User: The target is the plasmid stabilization system protein from Vibrio.

Target sequence: MTGTILIQYTETFENSLNDSIEHLSQWEEEHRVIEGIESLLDSFEENVSQNPHMYSRCADLVSLGVKNIREYKKSGFRLLYEVHDNKTVYGLILLRQKQDISMALIDYCIIHK

Starting minibinder sequence: FNKGSPEYQRLFQHVRLERTGEQLARAARIIAVLRAEAIGLYEQYKALVASPDDSDANRALARSVLAELNDVNIALARTQVQ

Predicted structure:
Amino acid sequence: MTGTILIQYTETFENSLNDSIEHLSQWEEEHRVIEGIESLLDSFEENVSQNPHMYSRCADLVSLGVKNIREYKKSGFRLLYEVHDNKTVYGLILLRQKQDISMALIDYCIIHK
Amino acid sequence: FNKGSPEYQRLFQHVRLERTGEQLARAARIIAVLRAEAIGLYEQYKALVASPDDSDANRALARSVLAELNDVNIALARTQVQ
Repeated sequence: MTGTILIQYTETFENSLNDSIEHLSQWEEEHRVIEGIESLLDSFEENVSQNPHMYSRCADLVSLGVKNIREYKKSGFRLLYEVHDNKTVYGLILLRQKQDISMALIDYCIIHK
Repeated sequence: FNKGSPEYQRLFQHVRLERTGEQLARAARIIAVLRAEAIGLYEQYKALVASPDDSDANRALARSVLAELNDVNIALARTQVQ
């Protein structure tokens, strides 16, 4: 595969990002939360640009028959993403590591406005 | 939190997805269909979990409904990139 990997984030990712900032800012300085998330994204993007299949598929979703979603775990977060045509990486949702993925998907996709 | 801060604005501009009015209208129609399907599956899942029937068949059906719900919710999330 030749060519540059394109990384895009969905509106669901943006919504979950904002919720994580809102939640974590109750416990830490807001700027530290934001800088930590920025660092997380920098690391994610660097690694998936080298190899979009570098991180394993999300085991929780694989056990339920959803086999095309991968996860990047770092700094207490789970970043769910998928790879399209070995060219585009879609960042779908940002969760904290203790969140149940199925319930979080319901929260962000059905209940969240 | 303070969405006006330089730190947040830098992060937001990095992850921001811009869409036209036509793209928003098309996405809204697709999202409405997927949400209706997801809501139905979620109601079905809740009923199966709340049921006193703990048979293998009921547990298998609940797992199948949740898997289908997860597929629909992933499709909802992906619809935001078009």

Advisor: All structures and binding outcomes here are computed predictions, not measurements.

User: What happens with binder Tyr8 to Leu and Asn70 to Gln?

Advisor: Tyr8 hydrogen-bonds to target Asn18 and touches Ile21, while Asn70 hydrogen-bonds to target Ser102 and touches Leu61 and Leu105. The modelled interaction gets weaker, so the start remains the working design. No reliable pose emerges. Losing the tyrosine hydroxyl or lengthening the amide could each disturb a hydrogen bond.

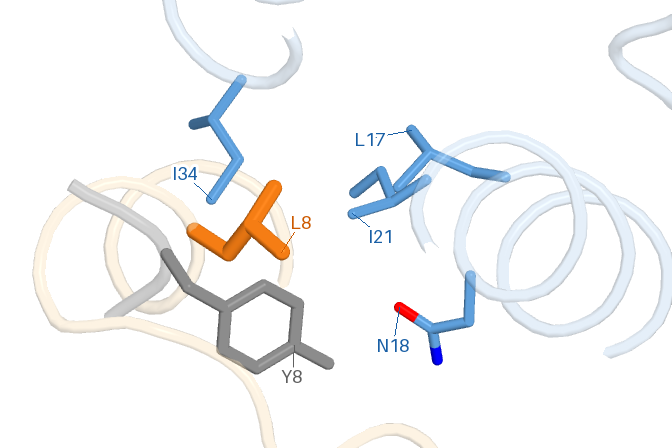
Binder Tyr8 to Leu near target Asn18 and Ile21, with the old side chain gray, the new one orange and target residues blue. Only one of the repeated predictions is pictured each time, with dashes for its possible hydrogen bonds; some don't hold up in repeat predictions, and the text doesn't count them.

User: And Tyr42 to Phe with Gln80 to Met?

Advisor: Tyr42 lies against target Ile106 and Ile110, and Gln80 against target Thr10 and Glu11. This design is inferior by the score and is set aside. Its placement is uncertain, so contacts cannot explain why.

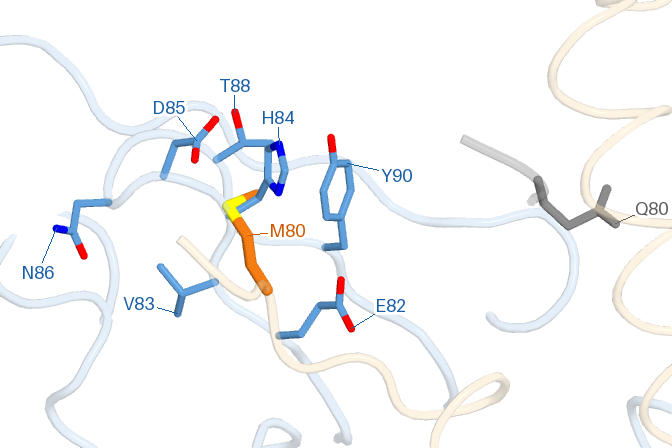
Binder Gln80 to Met, overlaid on the earlier pose, with target Glu82, His84 and Tyr90.

User: What about Tyr42 to Trp alone?

Advisor: Replacing the tyrosine beside target Ile106 and Ile110 is predicted to be neutral, so Tyr42 stays. Tryptophan meets the same two isoleucines, suggesting that either ring covers this hydrophobic patch adequately.

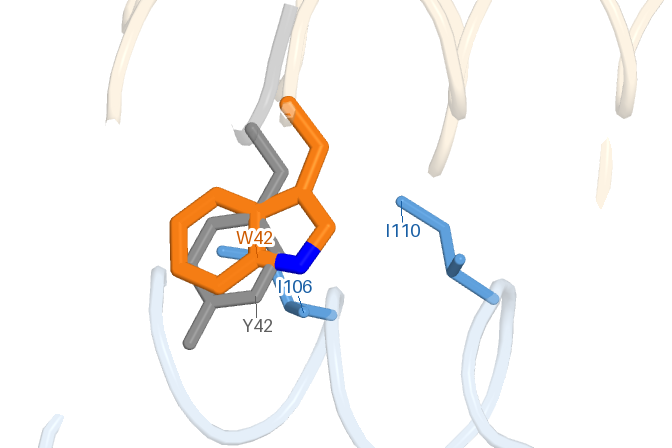
Binder Tyr42 to Trp beside target Ile106 and Ile110.

User: How does Ala77 to Ile fare?

Advisor: Ala77, in helix 3, touches target Thr12 and Leu92. The modelled interaction gets much stronger, and this becomes the working design. Isoleucine keeps both contacts and adds target Thr10 and Cys109, while binder Gln80 gains hydrogen bonds to target Thr12. The branched side chain probably fills space that a methyl group leaves empty, steadying the end of the helix.

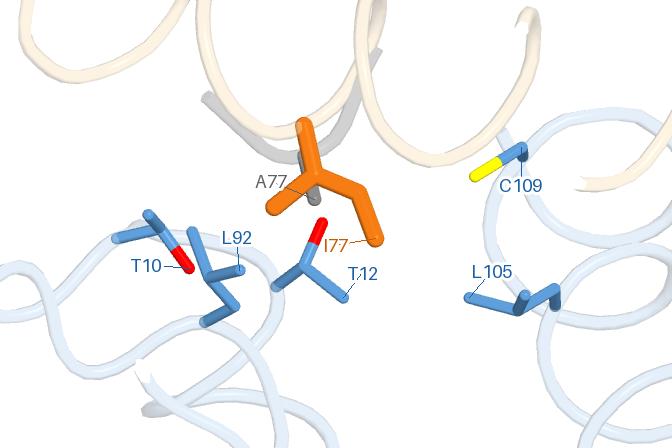
Binder Ala77 to Ile among target Thr10, Thr12, Leu92 and Cys109.

User: What about Tyr42 to Ile with Val81 to Trp?

Advisor: Tyr42 covers target Ile106 and Ile110, and Val81 rests on target Thr10 and Tyr90. The pair is predicted to be strongly deleterious and is dropped. There is no dependable pose. Tryptophan may be too bulky, or position 42 may miss its ring.

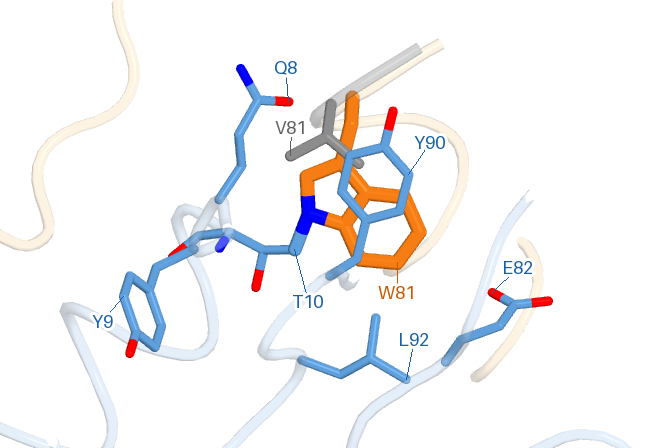
Binder Val81 to Trp near target Thr10, Tyr90 and Leu92.

User: And Ile74 to Phe?

Advisor: Ile74 sits among target Leu61, Val66, Ile69 and Leu105. The design is comparable by the score, so isoleucine stays. Phenylalanine also reaches target Leu92, but this hydrophobic site seems to accept the extra bulk without rewarding it.

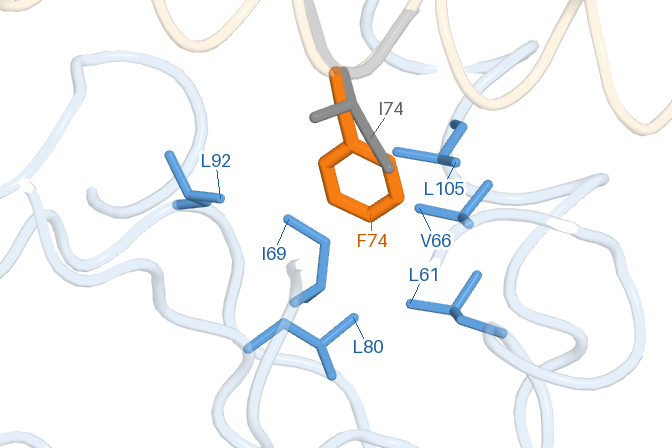
Binder Ile74 to Phe among target Leu61, Val66, Ile69, Leu92 and Leu105.

User: What do Asn2 to His and Val15 to Ile do?

Advisor: Asn2, in a loop, has no stable contact here, and Val15 touches target Tyr9. The modelled interaction is essentially unchanged, and neither edit is kept. His2 finds no steady partner, while Ile15 adds target Glu14. Binder Tyr8 loses its packing against target Asn18, so gains and losses may cancel.

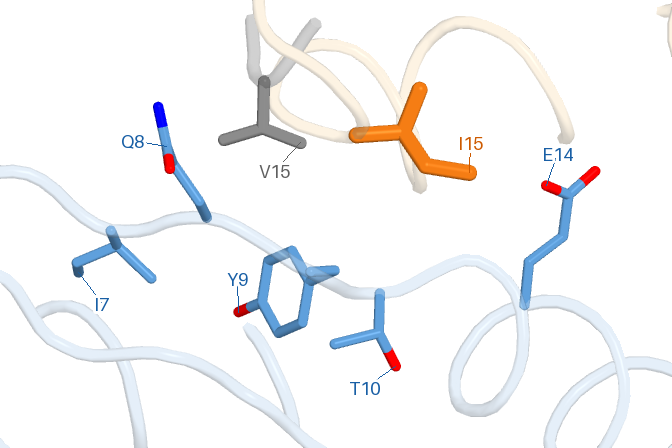
Binder Val15 to Ile near target Tyr9 and Glu14.

User: How about Leu11 to Ile with Ala67 to Gly?

Advisor: Leu11, in helix 1, touches target Leu17 and Glu38, and Ala67 touches target Leu64. This design is superior by the score and becomes the working design. Ile11 additionally reaches target Ile34, Ile37 and Leu41. Gly67 only grazes the target, but binder Arg63 and Leu66 now meet target Leu64. Better hydrophobic fit or a closer approach of helix 3 could be responsible.

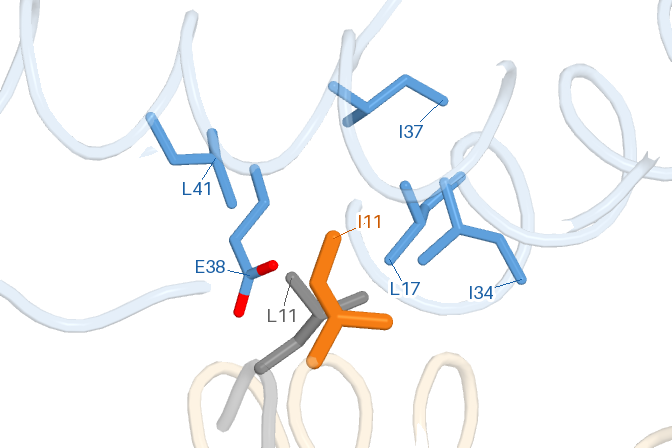
Binder Leu11 to Ile among target Leu17, Ile34, Ile37 and Leu41.

User: And Lys3 to Gln with Asn70 to Lys?

Advisor: Lys3 brushes target Asn18, while Asn70 hydrogen-bonds to target Ser102 beside Leu61 and Leu105. The modelled interaction gets much weaker, and both edits are dropped. Gln3 has no lasting contact. Lys70 keeps the old contacts and adds target Leu64, so contacts alone do not explain the loss. A charge among leucines may be costly.

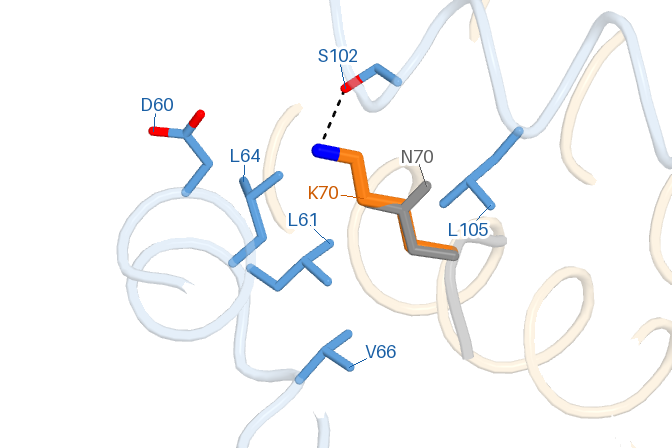
Binder Asn70 to Lys near target Leu61, Leu64, Ser102 and Leu105.

User: What follows from Tyr45 to Phe and Arg78 to Glu?

Advisor: Tyr45 skims target Met103, and Arg78 forms a salt bridge with target Glu82. The design is far inferior by the score and is discarded. Neither new residue holds a contact, the binder shifts, and its Ile11 loses target Leu17 and Leu41. Reversing the charge that faces an acid is a plausible cause, though that edit is not isolated.

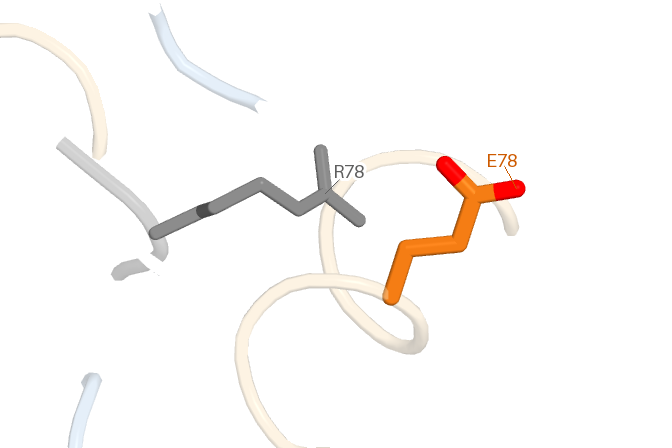
Binder Arg78 to Glu, with the old binder overlaid on the new pose and no target residue near enough to draw.

User: What about His14 to Arg with Leu76 to Ile?

Advisor: His14 hydrogen-bonds to target Glu45, and Leu76 lightly touches target Cys109. The pair is predicted to be beneficial and joins the working design. Arg14 lies against target Leu41 and forms salt bridges with Asp42 and Glu45, while Ile76 settles against target Cys109. A long, positive side chain likely suits that acidic patch, although the closer packing may also contribute.

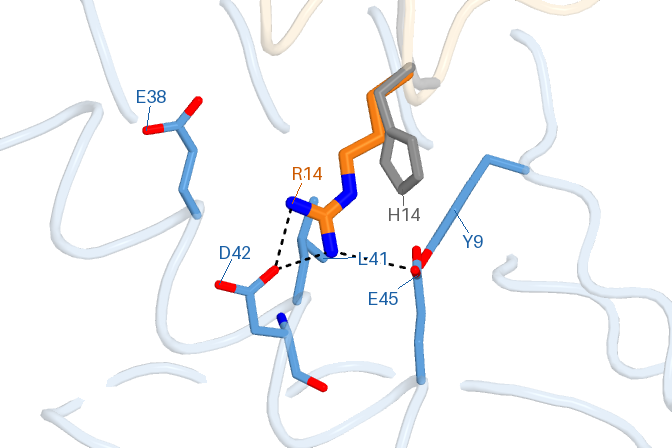
Binder His14 to Arg near target Leu41, Asp42 and Glu45.

User: And Phe12 to Arg?

Advisor: Phe12 rests against target Glu14. The modelled interaction stays about the same, so phenylalanine remains. Arginine hardly reaches the glutamate and forms no salt bridge, which may be why the complementary charge adds nothing.

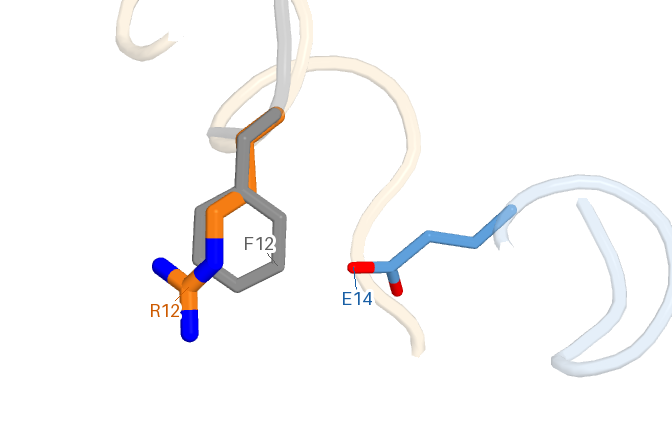
Binder Phe12 to Arg beside target Glu14.

User: How do Asn70 to Arg and Val81 to Ala fare?

Advisor: Asn70 contacts target Leu61, Ser102 and Leu105, and Val81 contacts target Thr10 and Tyr90. These edits are predicted to be strongly deleterious and are not kept. Arg70 trades its partners for target Leu64, hydrogen-bonding to its backbone. Ala81 loses target Thr10 but gains a backbone hydrogen bond with Tyr90. Every design with a longer residue at 70 fares worse, suggesting that compact asparagine fits best, but each carries a second edit.

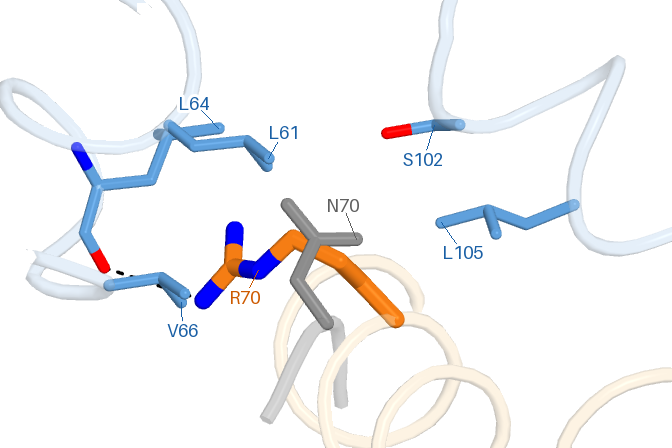
Binder Asn70 to Arg near target Leu61, Leu64, Ser102 and Leu105.

User: What does Asp71 to Glu do?

Advisor: Asp71 just reaches target Val66. The design is equivalent by the score, so aspartate stays. Glutamate leans more fully on that valine, but an acid probably gains little from a nonpolar partner.

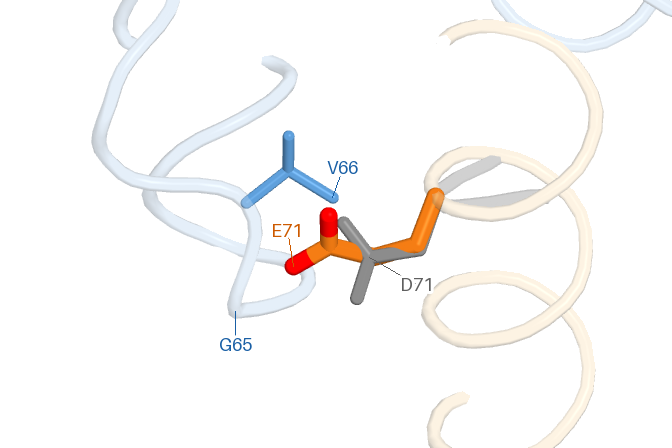
Binder Asp71 to Glu beside target Gly65 and Val66.

User: And Ile11 to Leu with Ile74 to Phe?

Advisor: Ile11 touches target Leu17, Ile34, Ile37, Glu38 and Leu41, while Ile74 now touches target Ile69 and Leu105. The pair is predicted to be neutral, leaving the working design unchanged. Leu11 loses only target Leu41, and Phe74 adds target Leu61, Val66, Leu80 and Leu92. The effects may offset, or both sites may simply tolerate either residue, which cautions against crediting Ile11 alone for the earlier gain.

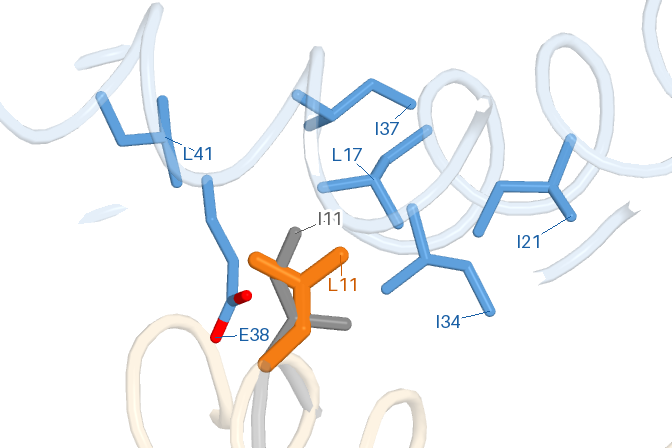
Binder Ile11 to Leu among target Leu17, Ile34, Ile37 and Leu41.

User: What about Ile76 to Tyr?

Advisor: Ile76 sits against target Cys109. The modelled interaction gets weaker, so isoleucine stays. Tyrosine still touches the cysteine, but binder Leu17 loses its packing against target Thr10, as does binder Arg35 against target Ile110. The larger ring may unsettle the fit elsewhere.

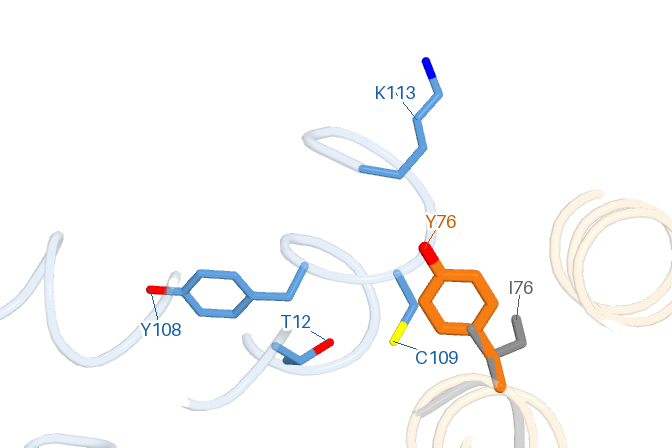
Binder Ile76 to Tyr near target Thr12, Tyr108, Cys109 and Lys113.

User: Which design ranks highest overall?

Advisor: It is the one carrying Leu11 to Ile, His14 to Arg, Ala67 to Gly, Leu76 to Ile and Ala77 to Ile. It is far superior to the start by the score, and its interface is confidently predicted.

Final sequence: FNKGSPEYQRIFQRVRLERTGEQLARAARIIAVLRAEAIGLYEQYKALVASPDDSDANRALARSVLGELNDVNIAIIRTQVQ

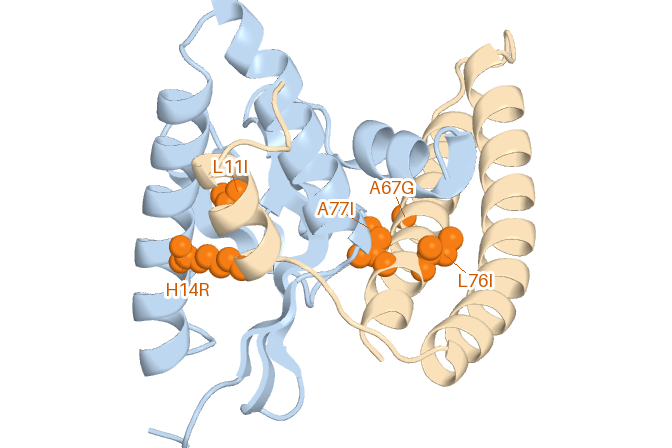
The whole final complex, with the target pale blue, the binder pale orange and side chains that differ from the start as orange spheres.

User: What does this target want from a binder?

Advisor: The predictions favor an interface carried mainly by binder helices 1 and 3, with branched hydrophobic side chains at its core. The clearest case is Ile77, against target Thr10, Thr12, Leu92 and Cys109. Elsewhere, hydrophobic patches accept isoleucine or leucine at binder position 11, isoleucine or phenylalanine at 74, and tyrosine or tryptophan at 42 in helix 2.

Less certainly, since the evidence comes from paired edits, they favor Arg14 facing target Asp42 and Glu45, Arg78 facing target Glu82, and glycine at 67. They also favor retaining the binder's hydrogen-bonding Tyr8, Asn70 and Gln80, and its medium-sized Val81.

They argue against tyrosine at 76 and probably against long side chains at 70, an acid at 78, or large size changes at 81.